# Reading a Mixed Polar and Greasy Surface: A Minibinder Against a DUF3368 Domain

## The chemical problem

The target is a DUF3368 domain-containing protein from *Phaeodactylibacter* sp. Its binding site sets two kinds of chemistry side by side. Greasy residues (I111, L113, V114, V118, L148, V152, F154) offer surface that a binder can bury. Around them stand charged ones: basic K97, R100, K101, K110, R122 and K147, and acidic D95, E104, E119 and D151. Exposed backbone at G112 and in nearby loops adds polar groups that want hydrogen-bond partners. A binder must cover the first kind without leaving the second unsatisfied.

Target sequence: MIVVSDTSAITNLIQIDHLWLLREVYQNIIIPQAVYDELVSDTKNKLIIESLSWIKIKEVKENDITRNLKEVLDPGESEAITLALELDADFIIIDEKKGRKIAEDYGLRKIGLVGILVESKRKGLIKEVRNLLEQLIEKANFFVSEKLYKDVLFQLNEL

The binder is a 63-residue minibinder with three helices. Helix 1 supplies most of the contacts, helix 2 adds others near F154 and Q155, and a loop residue, S45, reaches E104.

Starting binder sequence: DDYDAMWNYMDIMRIVLEKDPDPDVEKVQIFYDFVKDYYENNDVSEEIKELLEKYGKLLEEKQ

The predicted pose of the binder on its target:
Amino acid sequence: MIVVSDTSAITNLIQIDHLWLLREVYQNIIIPQAVYDELVSDTKNKLIIESLSWIKIKEVKENDITRNLKEVLDPGESEAITLALELDADFIIIDEKKGRKIAEDYGLRKIGLVGILVESKRKGLIKEVRNLLEQLIEKANFFVSEKLYKDVLFQLNEL
Amino acid sequence: DDYDAMWNYMDIMRIVLEKDPDPDVEKVQIFYDFVKDYYENNDVSEEIKELLEKYGKLLEEKQ
């Protein structure tokens, strides 16, 4: 399984002390150089990321796709989408609306942070998604509408 | 902003529904209505069209 990640899911999982979920669900994840550079701009994140052998850093090939994406997306998203295309990735982890839309237009399969939490529950790695969502909202400035919050928890039998 | 709404809900329902051979009609209806309402006014990917067709047929069969 080949999984490429953008920055935001990694930083959010660090903030709630659940980055280990990515290892358990995916075994290995791949990040482009621009995502690594964003992560390690924070010293705490640098120490964490450099200690983990299951996060692999790969450089993207600069081509017309990469250059065009960098005109409309930040470098991390642009390189994550490019790298996912280069590697024929099974999933791209991406949470931002514009990046998700563009990844969809390229035919990439996507998963977001909430989807990772739901898969983690399905695999028995966590008991409740509710608790982690509340931590994300409080600690990570993660926005979820009231309707989405209730509908997700209803679907998971966590109301 | 519905940043997470469509994609997170779609991810969740795919995970939940794909593993249930006889899904709860109420849960399927909520998923179908949400995805359909969001994408009625947008260009949608072929994957999303296939999901809407699949679960739309399931709902019709369970009437």
């Amino acid at each position: 399984m080949i999984v490429v990640s953008d920055t935001s899911a990694i930083t959010n999982l660090i903030q709630i002390d659940h980055l280990w979920l990515l290892r358990e669900v995916y075994q290995n994840i791949i990040i482009p150089q621009a995502v690594y550079d964003e992560l390690v701009s924070d010293t705490k994140n640098k120490l964490i990321i450099e200690s983990l052998s299951w996060i692999k850093i790969k450089e993207v090939k600069e081509n017309d796709i990469t250059r065009n994406l960098k005109e409309v997306l930040d470098p991390g998203e642009s390189e994550a989408i490019t790298l996912a295309l280069e590697l024929d990735a099974d999933f791209i982890i991406i949470d931002e609306k514009k990046g998700r839309k563009i990844a969809e237009d390229y035919g990439l399969r996507k998963i977001g942070l909430v989807g990772i939490l739901v898969e983690s529950k399905r695999k028995g790695l966590i008991k409740e998604v509710r608790n982690l969502l509340e931590q994300l909202i409080e600690k990570a400035n993660f926005f979820v509408s009231e309707k989405l919050y209730k509908d997700v928890l209803f679907q998971l039998n966590e109301l | 902003d519905d940043y997470d709404a469509m994609w997170n809900y779609m991810d969740i329902m795919r995970i939940v529904l794909e593993k249930d051979p006889d899904p709860d009609v109420e849960k399927v209806q909520i998923f179908y209505d949400f995805v359909k309402d969001y994408y009625e006014n947008n260009d949608v990917s072929e994957e999303i069209k296939e999901l809407l067709e699949k679960y739309g047929k399931l709902l019709e069969e369970k009437q």

Every structure and binding outcome described here is the output of a prediction model; none was measured. Each variant is compared with the parent, the best design so far.

## 1. N8A and D24E

Bearing the N8A and D24E substitutions, the binder is predicted to bind the target more strongly. N8 sits on helix 1 against the target's V114. A8 keeps that contact and adds L148, while Y3 gains V114 and F142. A small nonpolar side chain plausibly suits this greasy spot better than a polar amide. Residue 24, in a loop, has no steady target contact before or after, but the two edits are not separated. This variant becomes the parent.

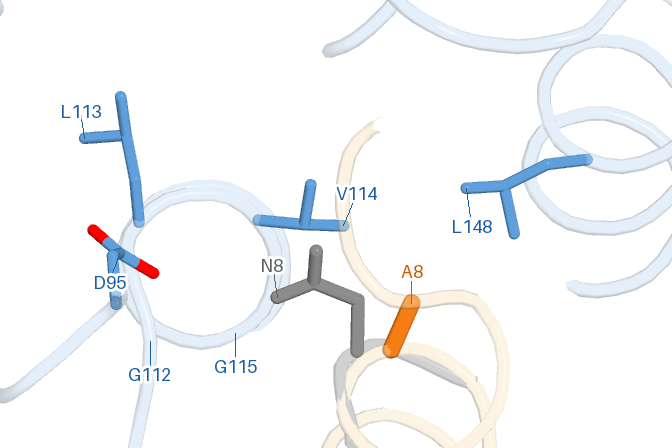
Close-up of N8A, with the old side chain in gray, the new one in orange and target residues including V114 and L148 in blue. Only one of the repeated predictions is pictured each time, with dashes for its possible hydrogen bonds; only those that persist from model to model count as bonds in the text.

## 2. K19W

It is K19W whose consequences for binding are reported here: predicted binding worsens. K19, on helix 1, lies against the target's R122, with two positive charges near each other. W19 removes that likeness of charge and still rests on R122, so the contacts alone do not explain the loss. Perhaps the bulky aromatic ring fits poorly here. The parent stays.

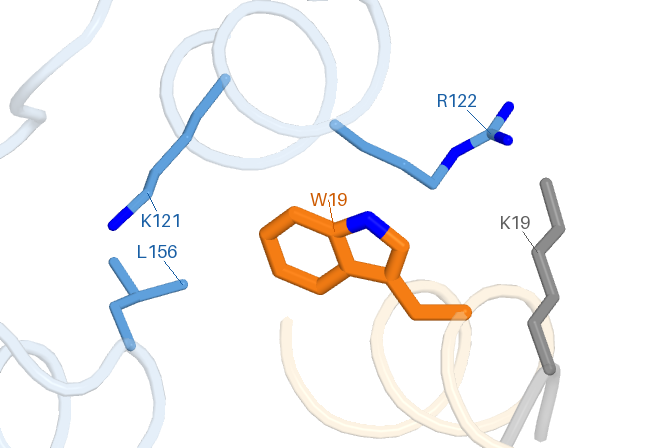
Close-up of K19W beside target residues K121, R122 and L156.

## 3. D1G, D2E and D11F

Predicted affinity for the variant with D1G, D2E and D11F stays about the same. D11, on helix 1, touches I111 and G115, and its side chain hydrogen-bonds to the backbone of G112 and G115. F11 gives up those bonds but lies against I111, G112, V114 and G115. Greasy contact may offset the lost polar bonds. At the binder's start, G1 still only grazes F143, while E2 reaches S145. The parent is unchanged.

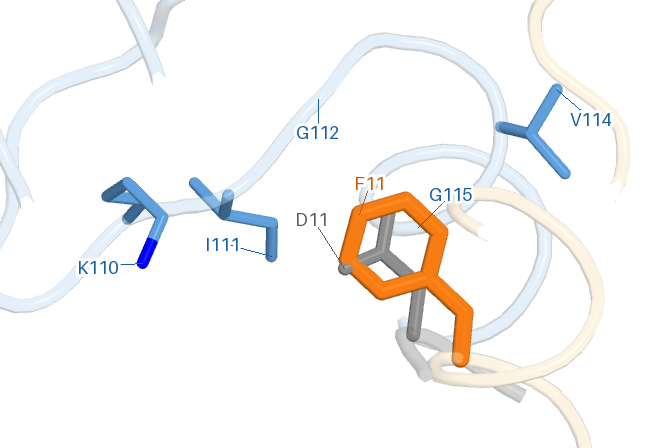
Close-up of D11F among target residues K110, I111, G112, V114 and G115.

## 4. W7S and F34K

Now, when it comes to W7S with F34K, predicted binding to the target stays roughly where it was. W7, on helix 1, spreads over R100, E104 and K110. S7 replaces that broad contact with hydrogen bonds to R100 and K110. On helix 2, F34 has no steady target contact, whereas K34 forms a salt bridge with D151. The whole pose shifts, and Y3 trades D95, V114 and F142 for K97, K101 and E104. New polar bonds may balance the lost contacts. The parent is kept.

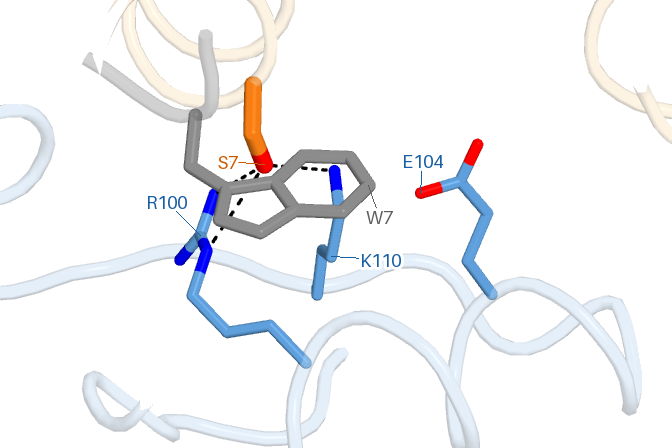
Close-up of W7S near target residues R100, E104 and K110.

## 5. K27S

K27S is likely a setback, by the model's reckoning. K27, on helix 2, lies along F154 and Q155 and hydrogen-bonds to N157, while its own backbone bonds to Q155. S27 retains only the backbone bond. As this is the sole edit, the predicted loss belongs to it: serine is probably too short to replace lysine's reach. The parent stands.

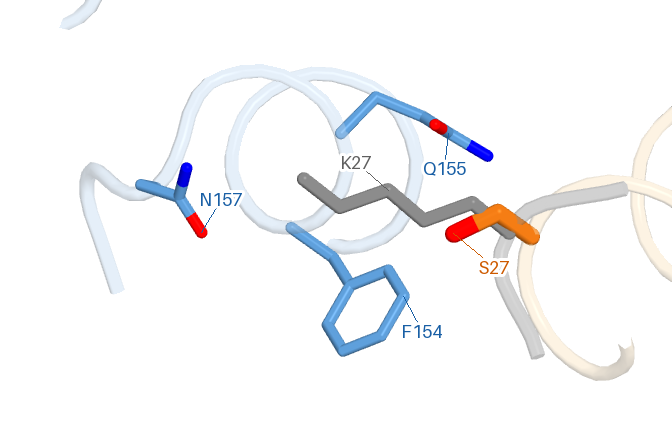
Close-up of K27S beside target residues F154, Q155 and N157.

## 6. D2K, D11L and E47V

Bearing the D2K, D11L and E47V substitutions, the binder is predicted to bind the target far less strongly. The model finds no reliable placement, so new contacts cannot be read. In the parent, D2 and E47 (on helix 3) touch the target only lightly, at F143 and R109, while D11 bonds to the backbone of G112 and G115. Leucine cannot make those bonds, which may contribute, though the three edits are not separated. The parent remains.

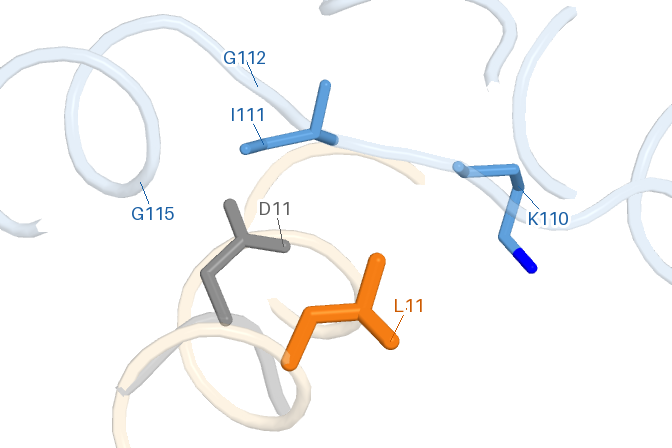
Close-up of D11L, with the variant laid onto the earlier design's pose, near target residues K110, I111, G112 and G115.

## 7. D2Q and E26R

It is D2Q together with E26R whose consequences for binding are reported here: predicted binding holds at about the same level. D2 loses its slight touch on F143. On helix 2, E26 rests against F154, but R26 has no steady contact. Elsewhere I12 reaches V118 and K19 forms a salt bridge with E119, while K27 loses its backbone bond to Q155. Gains and losses may simply cancel. The parent is retained.

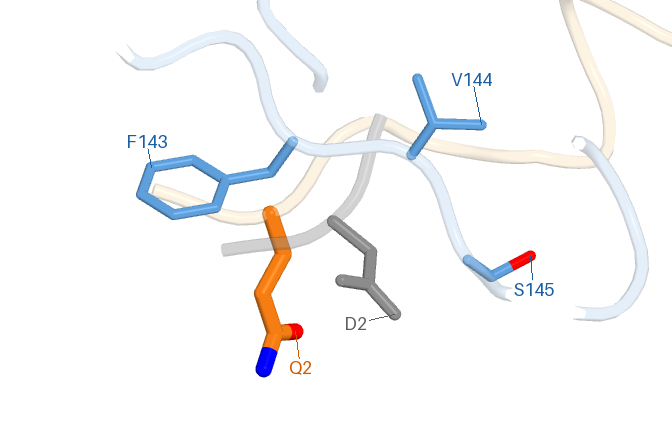
Close-up of D2Q near target residues F143, V144 and S145.

## 8. D2E, A8K and I12A

Predicted affinity for the variant with D2E, A8K and I12A goes down. K8 keeps A8's contacts with V114 and L148, and adds F142 and a side-chain hydrogen bond to the backbone of F143. On helix 1, I12 touches V152 and Q155; A12 keeps only V152. Y3 also leaves D95, V114 and F142 for K97. The smaller side chain at 12 may cost buried surface, but no single edit can be blamed. The parent stays in place.

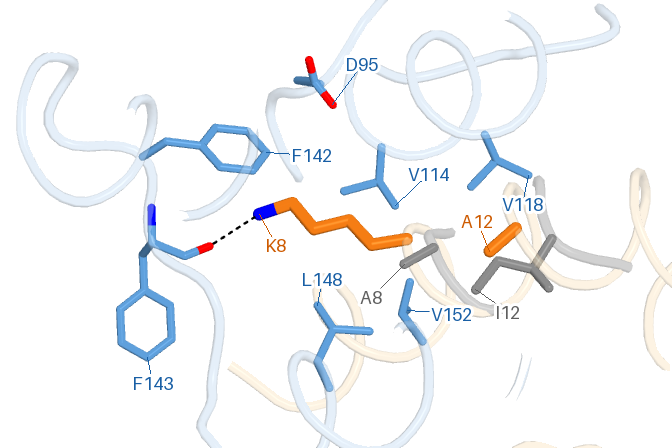
Close-up of A8K and I12A with target residues including V114, F142, F143, L148 and V152.

## 9. W7S, F31L and S45G

Now, when it comes to W7S, F31L and S45G, predicted binding to the target gets much better. W7 again gives way to S7, which rests on R100 and hydrogen-bonds to it. F31, on helix 2, merely skims Q155, while L31 lies firmly against it. In the loop, S45 contacts E104 through side chain and backbone; G45 keeps just the backbone bond. A compact polar residue may suit the charged surroundings of position 7, but W7S with F34K brought no such gain, so the credit stays shared. This variant is the new parent.

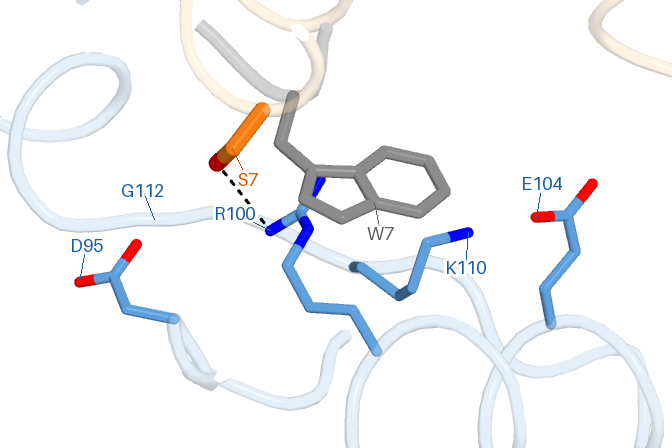
Close-up of W7S near target residues D95, R100, E104, K110 and G112.

## 10. D1N and K27V

D1N with K27V is likely a severe setback, according to the model. No trustworthy pose emerges, so only the parent's contacts can be discussed. D1 barely meets F143, whereas K27 contacts F154 and Q155 and hydrogen-bonds to N157. Valine's side chain cannot form that bond, a plausible part of the loss, although D1N came along with it. The parent is not replaced.

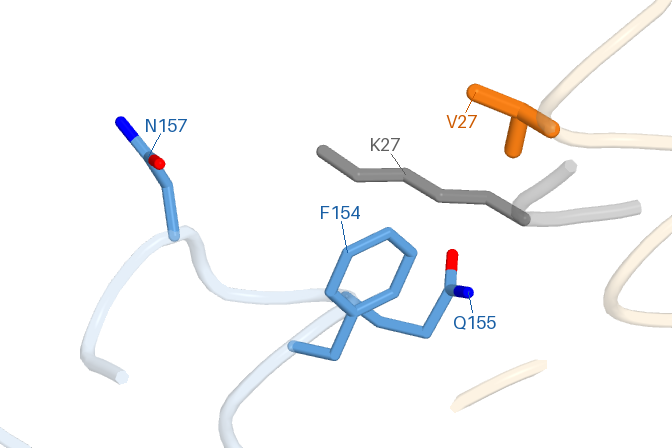
Close-up of K27V beside target residues F154, Q155 and N157.

## 11. L31F

Bearing the L31F substitution, the binder is predicted to bind the target more strongly. This single edit restores phenylalanine on helix 2, although F31 touches Q155 less than L31 does. K27 gains a side-chain hydrogen bond to the backbone of Q155, yet R14, K19 and G45 lose contacts with K110, R122 and E104. The direct contacts do not clearly explain the improvement. The variant is carried forward as the parent.

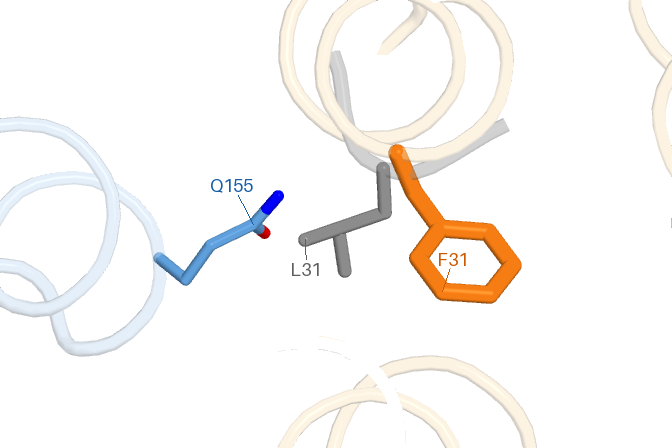
Close-up of L31F beside target residue Q155.

## 12. A8G and Y9N

It is A8G with Y9N whose consequences for binding are reported here: predicted binding worsens greatly. Both residues sit on helix 1. A8 meets V114 and L148; Y9 lies against L148 and D151 and hydrogen-bonds to D151. The model gives no dependable pose for the variant. Both edits remove side-chain bulk, and N9 also lacks tyrosine's aromatic ring, so lost cover over L148 is a reasonable suspicion. The parent holds its place.

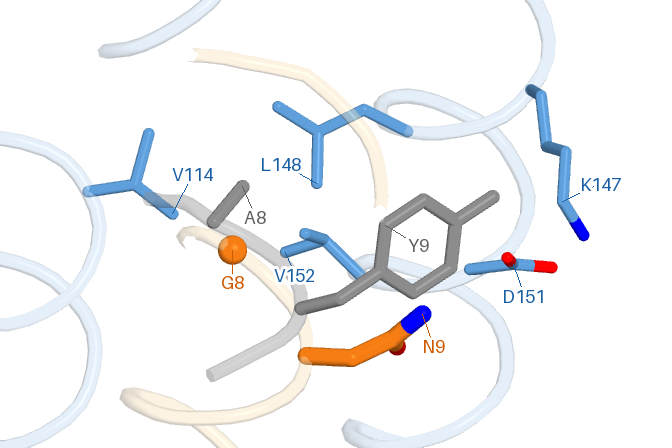
Close-up of Y9N and A8G near target residues V114, K147, L148, D151 and V152.

## 13. Y38Q and E47D

Predicted affinity for the variant with Y38Q and E47D goes down. Y38, on helix 2, has no steady target contact, and neither does Q38. E47, on helix 3, sits near E104, and D47 keeps the same uneasy pairing of negative charges. The one visible loss is elsewhere: S7 no longer hydrogen-bonds to D95. That may matter, but the contacts do not show which edit is responsible. The parent is unaltered.

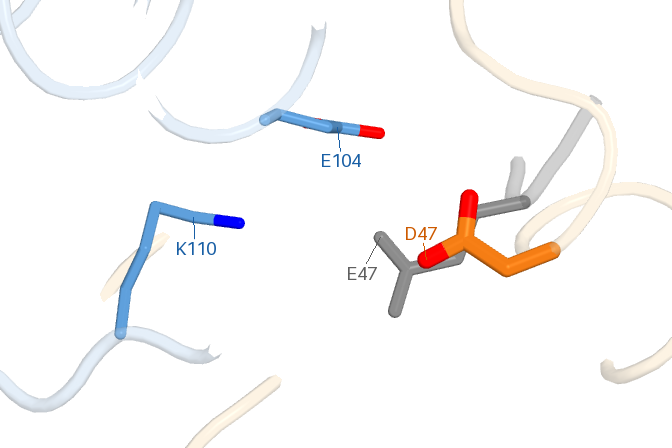
Close-up of E47D near target residues E104 and K110.

## 14. E47Y

Now, when it comes to E47Y, predicted binding to the target gets much worse. Y47 escapes the negative charge of E104 and rests on G107. D11 and E18 even gain salt bridges, with K110 and R109. Yet S7 loses D95 and R100, and I15 loses R122. The larger aromatic side chain may disturb contacts made by helix 1. The edit stands alone, so the predicted loss is its own. The parent continues.

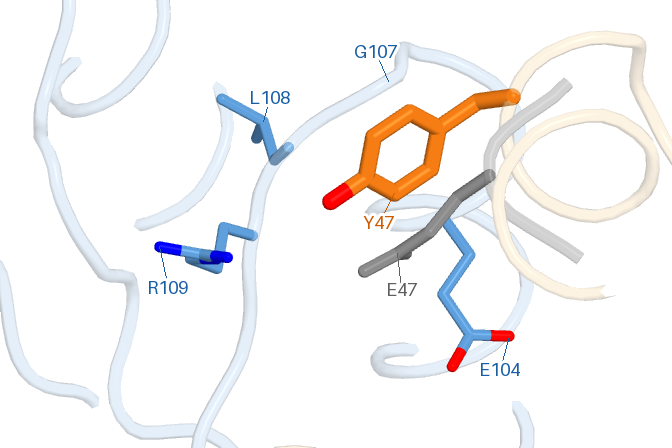
Close-up of E47Y, with the old binder laid onto the new pose, near target residues E104, G107, L108 and R109.

## 15. I15E, I30E and F31P

The trio I15E, I30E and F31P is likely a setback in the model's terms. I15, on helix 1, covers G115, V118, E119 and R122; E15 keeps V118, adds I111 and faces the like charge of E119. On helix 2, I30 meets D151 and F154, while E30 gains a salt bridge with K147 but sits near acidic D151. P31 skims Q155 as F31 did. Placing negative charge near acidic residues probably hurts, though the edits' shares are unknown. The parent stays.

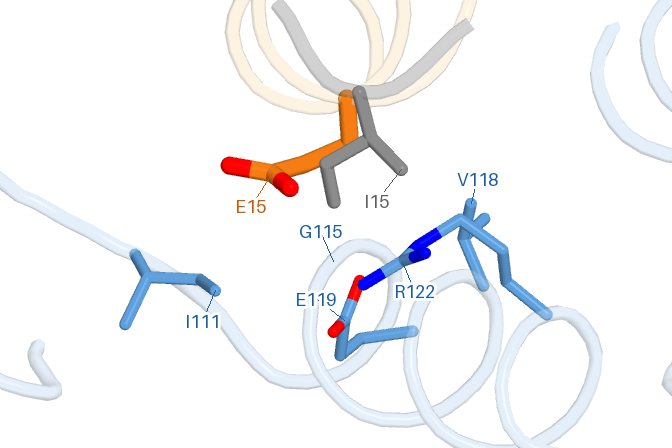
Close-up of I15E among target residues I111, G115, V118, E119 and R122.

## 16. Y3V, D4G and K27P

Bearing the Y3V, D4G and K27P substitutions, the binder is predicted to bind the target far less strongly. Y3, in the loop before helix 1, hydrogen-bonds to D95 and to the backbone of L113 and V114, and lies against V114 and F142. D4 lightly touches K97 and R100, and K27 anchors helix 2 at Q155 and N157. Valine cannot supply tyrosine's side-chain hydrogen bonds, a likely contributor among three unseparated edits. With no credible pose, the new contacts stay unknown. The parent survives.

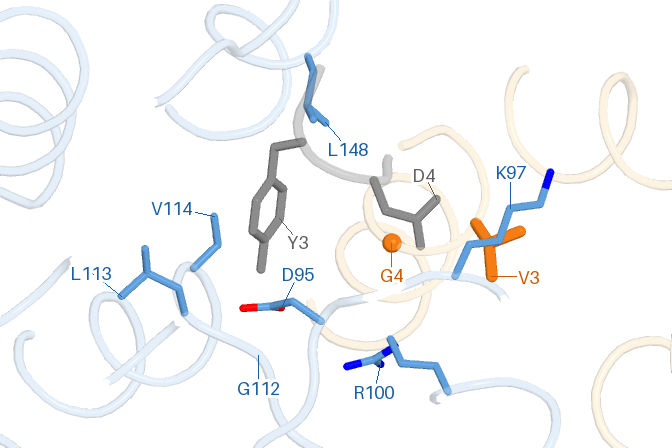
Close-up of Y3V and D4G, with the variant laid onto the earlier design's pose, near target residues including D95, R100, L113 and V114.

## 17. D4Q and N42E

It is D4Q with N42E whose consequences for binding are reported here: predicted binding worsens greatly. Q4 moves onto F142, leaving the light contacts D4 had with D95, K97, R100 and L148. Y3 drops its bonds to D95 and to the backbone of L113 and V114, turning to K97 and R100. Losing a negative charge near two basic residues may contribute. N42, in a loop, has no steady contact in either form, but its edit is not isolated. The parent is kept.

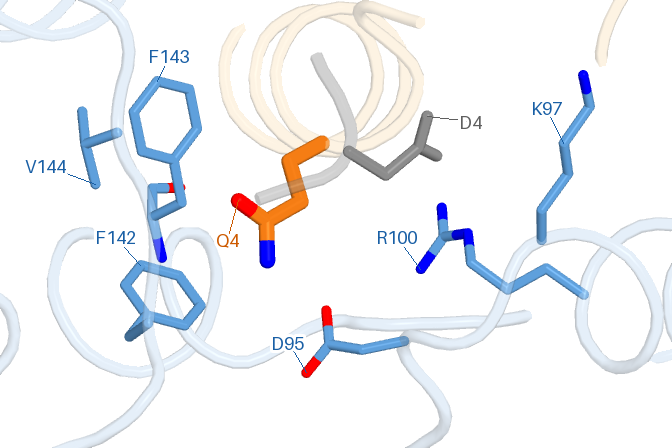
Close-up of D4Q near target residues D95, K97, R100, F142, F143 and V144.

## 18. A5F, Y9K and I15Y

Predicted affinity for the variant with A5F, Y9K and I15Y goes down sharply. All three positions are on helix 1. A5 rests on L148, Y9 on L148 and D151, and I15 on G115, V118, E119 and R122. The model offers no pose firm enough to interpret. Larger side chains at 5 and 15 may crowd a close-fitting face, but the edits cannot be told apart. The parent is retained.

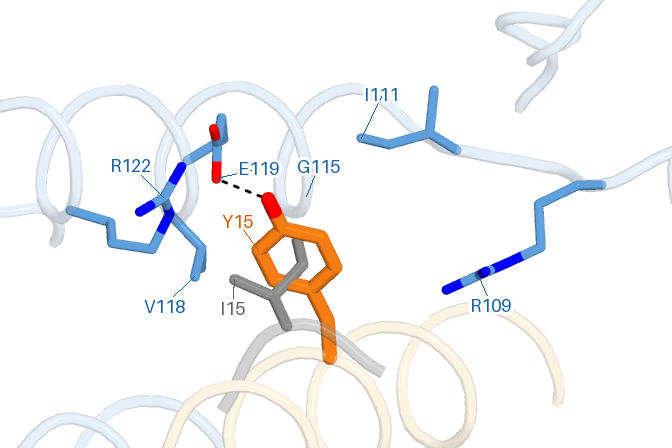
Close-up of I15Y near target residues R109, I111, G115, V118, E119 and R122.

## 19. R14Y and I30V

Now, when it comes to R14Y with I30V, predicted binding to the target stays about where it was. R14, on helix 1, sits near the like charges of R100 and K110; Y14 has no steady contact. V30 still meets D151 and F154, as I30 does. Valine is nonpolar like isoleucine, which may be why this exchange is tolerated. The parent is not displaced.

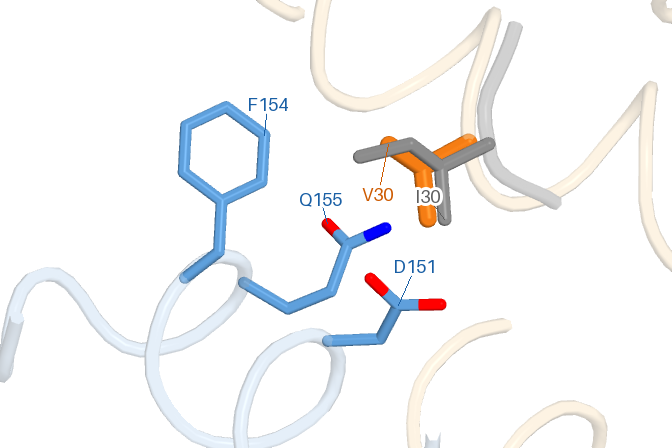
Close-up of I30V near target residues D151, F154 and Q155.

## The best design and what the target wants

The best design overall is the parent set by L31F. It differs from the start by W7S, N8A, D24E and S45G, and its predicted binding is far stronger than the starting design's.

Final binder sequence: DDYDAMSAYMDIMRIVLEKDPDPEVEKVQIFYDFVKDYYENNDVGEEIKELLEKYGKLLEEKQ

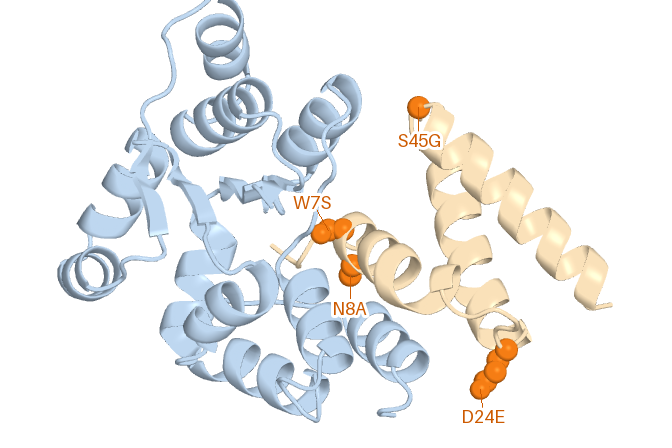
The whole final complex, with the target in pale blue, the binder in pale orange and the side chains that differ from the start as orange spheres.

The predictions favor a helix 1 that is closely fitted and mostly modest in size. Position 8 wants a small nonpolar residue against V114 and L148: alanine arrives with a gain, while lysine and glycine appear in weaker combinations. Positions 12 and 15 seem to want isoleucine over V152 and V118, and position 9 tyrosine beside L148 and D151, although every test there was a combination. At position 7, serine belongs to the best design, but its benefit is not isolated.

Polar anchors matter too. K27 has the clearest support: serine alone weakens predicted binding, and variants with valine or proline fare far worse. A long side chain that can hydrogen-bond near Q155 and N157 is favored. Y3 appears valuable for its bonds around D95, L113 and V114, and D4 for its negative charge near K97 and R100, both with the doubt that joint edits bring. D11 is less certain, since phenylalanine was tolerated in one combination and leucine appeared in a much weaker one.

Some positions resist simple contact logic. F31 is favored over leucine despite touching less, and E47 over tyrosine despite sitting near E104. Position 30 accepts valine, while glutamate there came with a loss.

What to avoid, then, is tryptophan at 19, tyrosine at 47, a shortened side chain at 27 and, more tentatively, new negative charge beside E119 or D151. The model favors small nonpolar residues where the surface is greasy, and well-placed polar ones where it is charged.